Interviewer: An arginine sits beside a patch of hydrophobic side chains and histidines on our target, a PRD domain protein of the TIGR03582 family from Dielma fastidiosa. The binder is an antibody Fv.

Target: MKLKYLDTILNNSDVSAEVSEEIVRCMKQVDEKLKQLKIEFSDENAEMVFTNHLVALTKRILSKEFIPDLDDSLMEGVSLQAMQLSEELVKDLFESHGCEVNKSELFLVATHIQLYLENRKDGKNNE

Starting design: VH: QVQLVQSGAEVKKPGSSVKVSCKASGGSLRYSVVSWVRQAPGQGLEWMGWILLIFGKANYAQKFQGRVIITADESSNTAYMELNSLKSEDTAVYYCAKIDLEKLFISDGNRGLALDIWGQGTMVTVSS VL: DIVLTQTPLSLPVSLGDQASISCRSSQSILSSNGNSYLHWYLQKPGQSPKLLIYKASNRDSGVPDRFSGSGSGTDFTLKISRVEAEDLGVYFCSQVSSSAPLTFGAGTKLELK

The predicted pose of the binder on its target:
């Protein structure tokens, strides 16, 4: 995660200074987890989309207003590995704020991780 | 602004197949779920299935299971719907419509998976 | 599957009338976050459906304020305070939930008397 995107995202947000500080703290923790898991994005645009997503997810966790419950067959579109890595990445983000891990939110995170796993394996553009 | 442009009208004989294309312009379908919805003349809307383009994973309504094949080509920004073993009751306008998962990523005001962008429709007529 | 039952199926009106369309779900579509993911579409003759109301009560961009949606769980209503000629067409409700595939109501045709 590139913390340089965080200033831009938060400057354009309508959140309080207290909420903004909590989001920064959370994003630093997620970034440390990314380093531990050795997850890197090779495309700056994909990394920016991911960073924006994690900020928005943190806002939803703080407000306890999650995305709609998604159909299970849609969520089966990502691999078990992508779901497991995504849970490792964000489980503490949910639980430290008194939330159970939301499966539909986890699926959305997993779409980024699945893309990382596919690019790492091939070393090529999508075929 | 994303637009969905579908292939042109088709006339088919019973027992044949049709493949309708749905191409996006003005944006990527990469993080989109594309639904296919049909409407027989004077009738309501019927969901056929969807595909999550980034992974090529399709899901089908039970009524169409085994007859419909939904595919996508991310490089051409195009989704496809193929309906096999056509019958006269398959005469309908076939629409593609999309749900944008990116609006769920970063938008506080997500539209709850509403189908907010629709193609113009493709008339498929099945007659002997 | 979740069945959406719309009433009436045909609604004849005069211009300037108030109109009310009901959509009833066969089971609750109330999400764990308190939202009902019920959407309303208007299909004008010869056109694709267009999103009108999302999440039961939210007007899509550019939708006039004479349209209002309400309801939660199983019972939903679309109201038009003063029908105009451009409002004529077929109104569909739809739902998206984790327990069933996307489904549509049969439609309500809003037409002149």
């Amino acid at each position: 995660m590139k913390l340089k995107y965080l200033d831009t995202i938060l400057n354009n947000s309508d959140v309080s200074a207290e909420v903004s500080e909590e989001i920064v703290r959370c994003m630093k923790q997620v970034d440390e987890k990314l380093k531990q898991l050795k997850i890197e994005f090779s495309d700056e645009n994909a990394e920016m989309v991911f960073t924006n997503h994690l900020v928005a997810l943190t806002k939803r966790i703080l407000s306890k207003e999650f995305i709609p419950d998604l159909d299970d067959s849609l969520m089966e579109g990502v691999s078990l590995q992508a779901m497991q890595l995504s849970e490792e990445l964000v489980k503490d983000l949910f639980e430290s704020h008194g939330c159970e891990v939301n499966k539909s939110e986890l699926f959305l995170v997993a779409t980024h991780i699945q893309l990382y796993l596919e690019n790492r394996k091939d070393g090529k553009n999508n075929e | 602004q994303v637009q969905l442009v579908q292939s042109g009208a088709e006339v088919k004989k019973p027992g044949s197949s049709v493949k309708v294309s749905c191409k996006a312009s003005g944006g990527s379908l990469r993080y989109s779920v594309v639904s296919w919805v049909r409407q027989a003349p004077g009738q309501g809307l019927e969901w056929m299935g969807w595909i999550l383009l980034i992974f090529g994973k399709a899901n089908y309504a039970q009524k169409f299971q085994g007859r419909v094949i939904i595919t996508a080509d991310e490089s051409s920004n195009t989704a496809y719907m193929e309906l096999n073993s056509l019958k006269s009751e398959d005469t309908a306008v076939y629409y593609c419509a999309k749900i944008d998962l990116e609006k769920l990523f970063i938008s506080d005001g997500n539209r709850g998976l509403a189908l907010d962008i629709w193609g113009q429709g493709t008339m498929v007529t099945v007659s002997s | 599957d979740i069945v959406l039952t719309q009433t009436p199926l045909s609604l004849p009106v005069s211009l300037g009338d108030q109109a009310s369309i009901s959509c009833r779900s066969s089971q609750s579509i109330l999400s764990s976050n308190g939202n009902s993911y019920l959407h309303w579409y208007l299909q004008k003759p010869g056109q694709s459906p267009k999103l009108l109301i999302y999440k039961a009560s939210n007007r899509d961009s550019g939708v006039p304020d004479r349209f209002s949606g309400s309801g939660s769980g199983t019972d939903f209503t679309l109201k038009i305070s003063r029908v105009e000629a451009e409002d004529l067409g077929v109104y569909f409700c739809s739902q998206v939930s984790s327990s069933a595939p996307l489904t549509f109501g049969a439609g309500t045709k809003l037409e002149l008397k």

How do they meet?

Designer: All structures here are computed, and every verdict on binding is a prediction from a modeled interface, not a measurement. Numbering is sequential along each chain; H: and L: mark the heavy and light chains, and target residues have no prefix.

The arginine, R60, hydrogen-bonds to the backbone of H:F105 in CDR-H3, whose ring rests against V49, H53, L108 and H112. CDR-H2 covers L74, F107 and the helix from T111 to E118. The light chain meets the loop from F66 to D69.

Interviewer: The starting design is our incumbent. What about F to W at position H:105, with S to L at position L:32?

Designer: Predicted affinity falls. Tryptophan keeps the phenylalanine's partners and backbone bond, while leucine in CDR-L1 gives up a faint touch on D69. Either edit could be responsible.

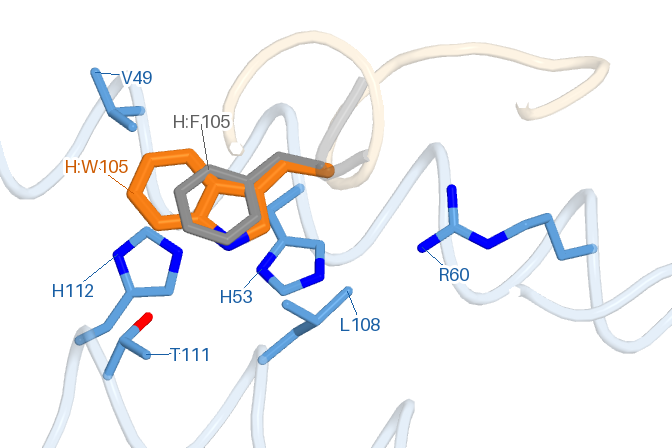
F to W at position H:105 near V49, H53, L108 and H112, with the old side chain gray, the new one orange and target residues blue. Only one of the repeated predictions is pictured each time, with dashes for its possible hydrogen bonds; the text goes by what most predictions agree on, which may be fewer bonds.

Interviewer: And I to E at position H:99, with F to L at position H:105?

Designer: The pair is inferior by the score, and no reliable pose emerges. H:I99 has no steady target contact, so a charge there might disturb the loop itself, but the smaller side chain at H:105 is also suspect.

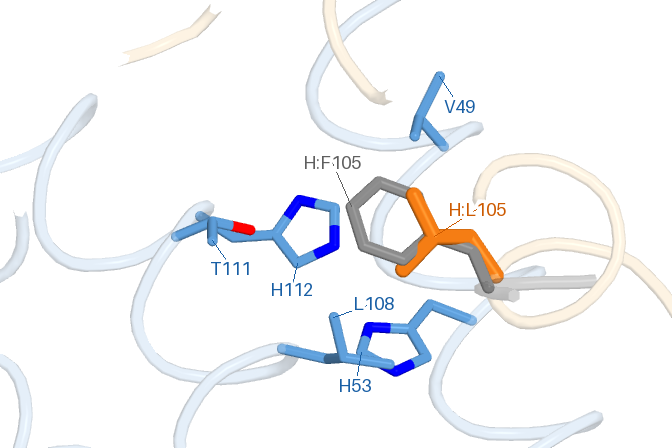
F to L at position H:105, with V49, H53, L108 and H112.

Interviewer: What does F to T at position H:105 do alone?

Designer: It lowers predicted affinity, again leaving the pose uncertain. Short, polar threonine probably cannot fill the space the ring occupies.

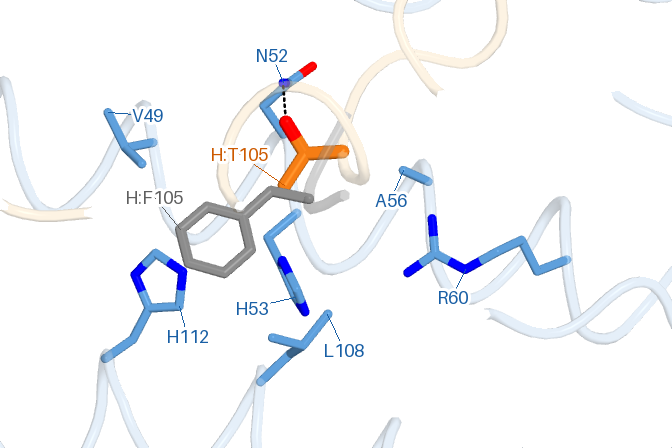
F to T at position H:105, with V49, H53, R60, L108 and H112.

Interviewer: How about S to T at position L:32?

Designer: Predicted affinity holds about level, so the incumbent stays. Threonine packs against D69 and hydrogen-bonds to it, where serine only grazes it, yet those contacts bring no clear benefit.

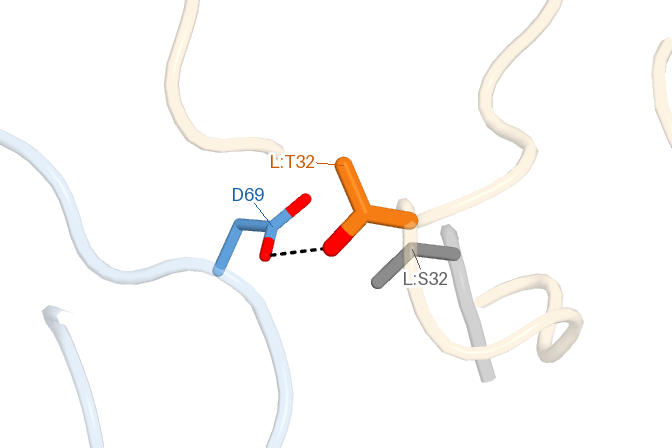
S to T at position L:32, beside D69.

Interviewer: This round has Y to S at position H:31 and I to V at position H:106.

Designer: By the score, it is inferior. In CDR-H1, serine loses the tyrosine's light contacts with T111, H112 and L115. Valine leaves N52 and only brushes A56 and R60. H:K57 gains a salt bridge with E76, but the backbone bond from H:F105 to R60 disappears. I cannot divide the blame.

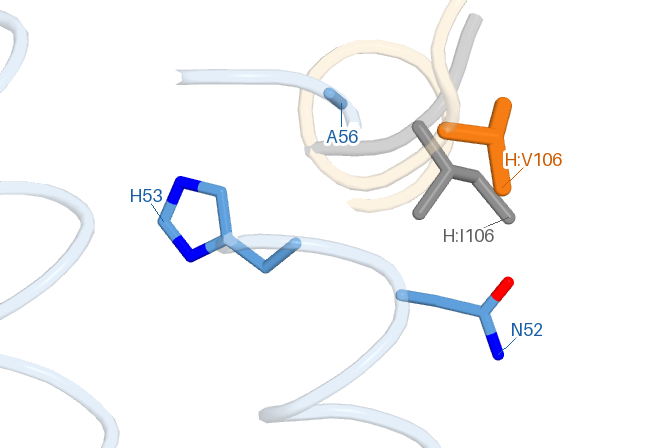
I to V at position H:106, with N52, H53 and A56.

Interviewer: And S to P at position L:32?

Designer: There is little change in predicted affinity, and the incumbent remains. Proline makes no steady contact, though hydrogen bonds appear from H:N59 to D71 and from L:Y37 to the F66 backbone. This position seems fairly tolerant.

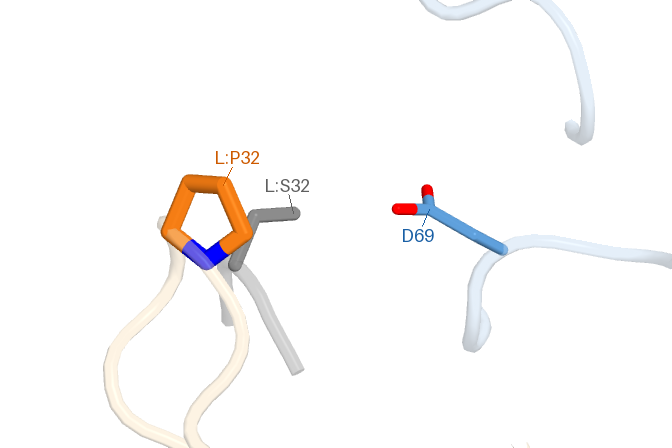
S to P at position L:32, beside D69.

Interviewer: What happens with S to G at position H:107?

Designer: Predicted affinity rises, giving a new incumbent. Serine has no steady contact and glycine just grazes R60, which explains little. Glycine may let CDR-H3 adopt a backbone shape that suits the site.

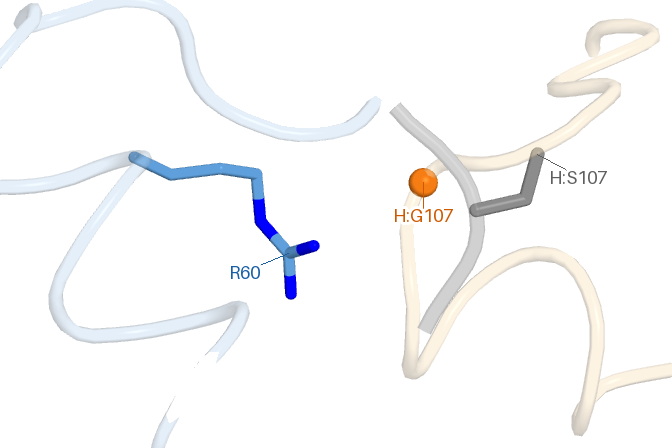
S to G at position H:107, near R60.

Interviewer: On that background, F to M at position H:105?

Designer: It is superior by the score and carries forward. Methionine gives up V49 but keeps H53, L108, H112 and the backbone bond to R60. Meanwhile H:E102 picks up V49, H:L104 packs against I67, and the L:S32 backbone bonds to D69. I infer that a slim, flexible chain fills the patch while letting its neighbors settle.

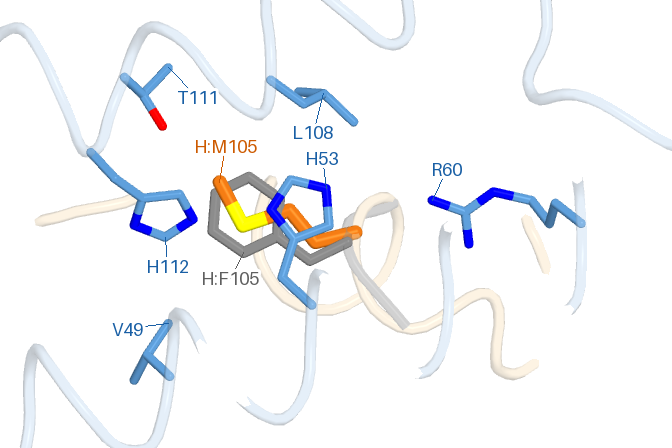
F to M at position H:105, with V49, H53, R60, L108 and H112.

Interviewer: Next come Y to H at position H:31 and S to G at position L:98.

Designer: Together they reduce predicted affinity. The incumbent's tyrosine packs against V49 and L115, whereas histidine merely brushes T111 and H112. In CDR-L3, glycine trades packing on D69 for a backbone-to-backbone bond with D72. H:E102 also loses V49. Thinner hydrophobic coverage may matter, but neither edit is isolated.

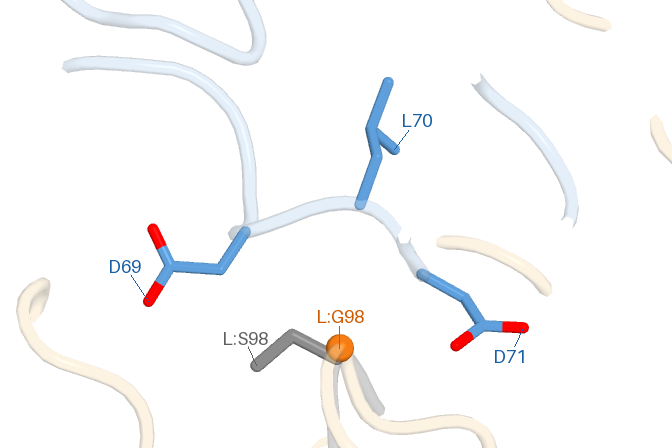
S to G at position L:98, with D69, L70 and D71.

Interviewer: What of F to H at position H:55, with I to V at position H:106?

Designer: Predicted affinity rises, and both edits join the incumbent. In CDR-H2, phenylalanine lies against V78, T111, Q114, L115 and E118. Histidine packs against G77, V78 and Q114, and hydrogen-bonds to Q114 and E118, polar partners that a phenyl ring cannot satisfy. H:I54 gains T111 and Q114.

Valine packs against N52, where isoleucine by now only grazes A56. The histidine chemistry is plausible, but the gain belongs to the pair.

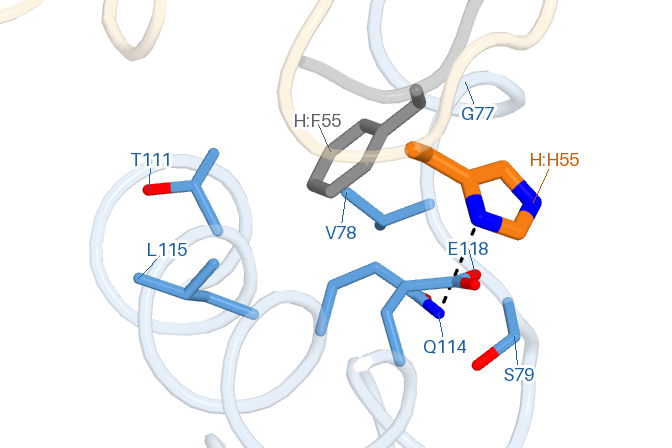
F to H at position H:55, with G77, V78, Q114 and E118.

Interviewer: Then S to F at position L:31, with S to G at position L:99?

Designer: That design is inferior by the score. Phenylalanine packs against P68 and D69, but the serine's hydrogen bond to the D69 backbone goes, as does the bond from L:S32 to D69. Position L:99 skims D71 either way, and the L:A100 backbone gains a bond to it.

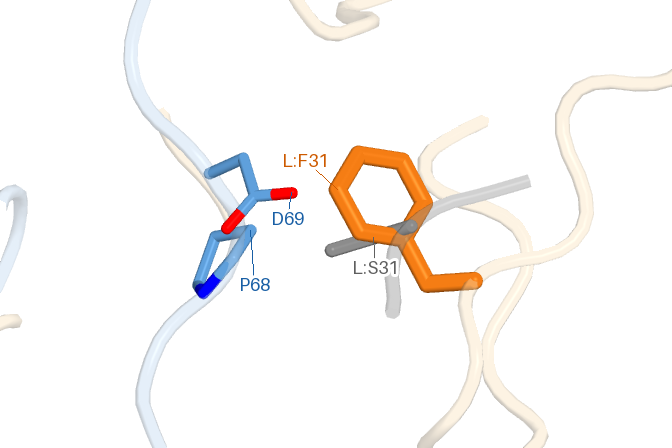
S to F at position L:31, with P68 and D69.

Interviewer: Suppose S to G at position L:99 comes with S to Y at position H:32.

Designer: Down goes predicted affinity. Neither residue at H:32 holds a target contact, and L:99 still skims D71. The L:A100 bond reappears, while L:N33 loses its bond to the F66 backbone. The contacts do not settle the cause.

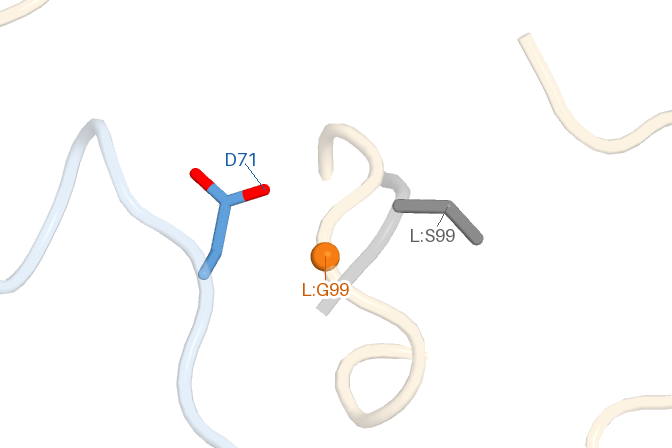
S to G at position L:99, beside D71.

Interviewer: How does M to L at position H:105 fare?

Designer: Predicted affinity falls sharply. Leucine keeps H53 and L108 but loses H112 and the backbone bond to R60. Elsewhere, H:E102 lets go of V49, H:I54 of Q114, and L:S32 of its bond to D69. Leucine is shorter and branched, so reach and shape appear to matter beyond hydrophobicity.

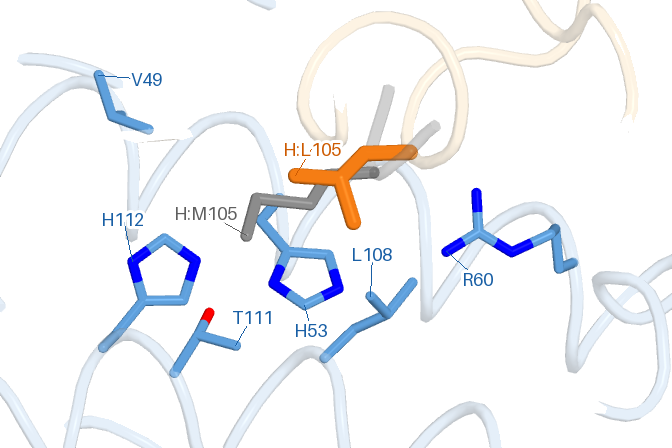
M to L at position H:105, with H53, R60, L108 and H112.

Interviewer: And Y to H at position H:31, with L to M at position H:101?

Designer: The result is far inferior by the score. Histidine only brushes V49, T111 and H112, where tyrosine packs against V49. Methionine keeps the leucine's contact with F107. Weaker packing at H:31 may contribute, but these modest changes hardly explain so large a drop.

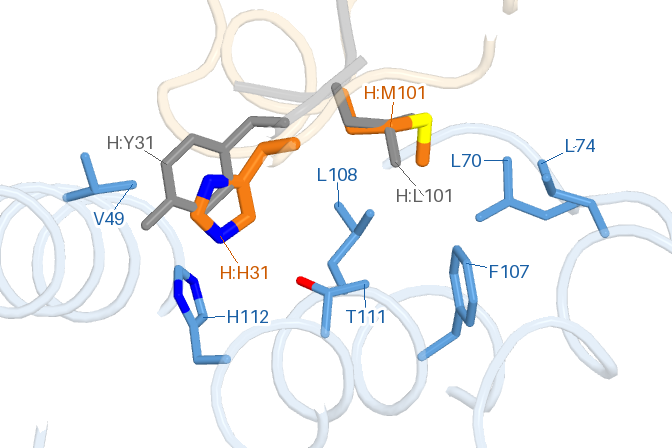
Y to H at position H:31 and L to M at position H:101, with V49, F107, T111 and H112.

Interviewer: What about S to F at position L:31 by itself?

Designer: Predicted affinity falls, so this edit is costly even alone. The ring again lies against P68 and D69, while L:31 and L:S32 lose their hydrogen bonds to D69. This acidic loop seems to prefer a small hydroxyl here to added bulk.

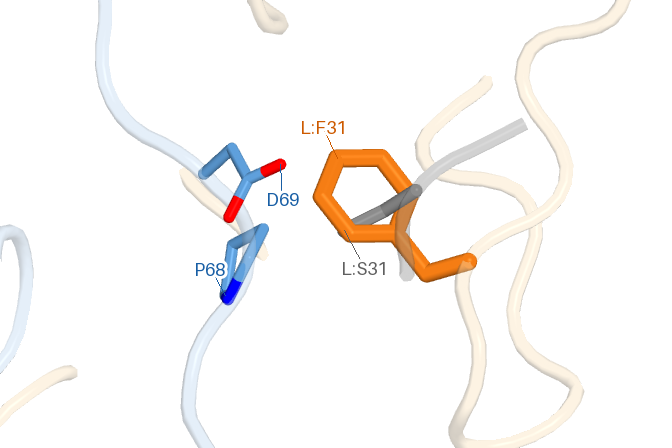
S to F at position L:31, beside P68 and D69.

Interviewer: And Y to R at position H:31, with P to S at position L:101?

Designer: They leave the design inferior by the score. Arginine packs against L115 instead of V49. The neighboring H:R30 loses its salt bridge with D43, and H:H55 its bond to Q114. Position L:101 skims D71 and S73 either way. Adjacent positive charges might unsettle CDR-H1, though losing proline could also matter.

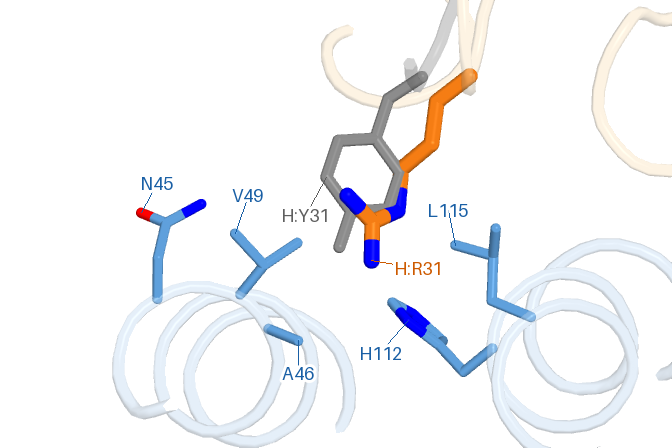
Y to R at position H:31, with V49, H112 and L115.

Interviewer: Which design comes out best?

Designer: The incumbent from round ten, with H:H55, H:M105, H:V106 and H:G107. It is far superior to the start by the score, and its predicted interface is confident.

Final design: VH: QVQLVQSGAEVKKPGSSVKVSCKASGGSLRYSVVSWVRQAPGQGLEWMGWILLIHGKANYAQKFQGRVIITADESSNTAYMELNSLKSEDTAVYYCAKIDLEKLMVGDGNRGLALDIWGQGTMVTVSS VL: DIVLTQTPLSLPVSLGDQASISCRSSQSILSSNGNSYLHWYLQKPGQSPKLLIYKASNRDSGVPDRFSGSGSGTDFTLKISRVEAEDLGVYFCSQVSSSAPLTFGAGTKLELK

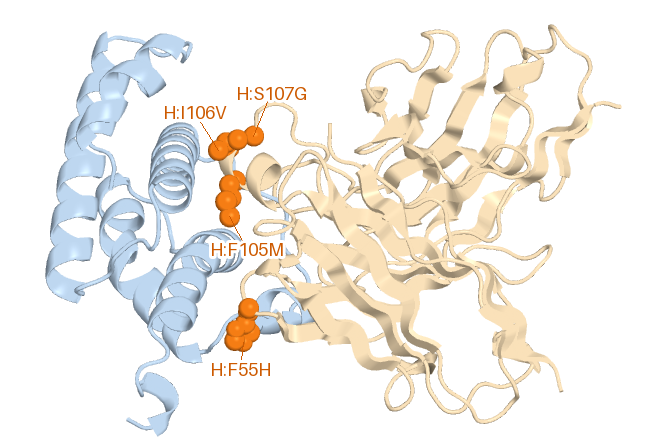
The whole final complex, with the target pale blue, the binder pale orange and side chains that differ from the start as orange spheres.

Interviewer: What does this target want from a binder?

Designer: The predictions favor a long, flexible, hydrophobic side chain at H:105, reaching H53, L108 and H112 with its backbone bonded to R60, and glycine at H:107. Around it, they favor hydrophobic cover: H:V33 and H:W50 on L74, H:L52 and H:L101 on F107, and H:I54 on L115.

At the polar edges, they favor hydrogen bonding: serine at L:31 for the D69 backbone, and histidine at H:55 for Q114 and E118, the latter supported only together with valine at H:106.

They disfavor threonine or leucine at H:105 and phenylalanine at L:31. Tyrosine at H:31 looks worth keeping against V49, since every design replacing it is inferior by the score, although each also carries another edit.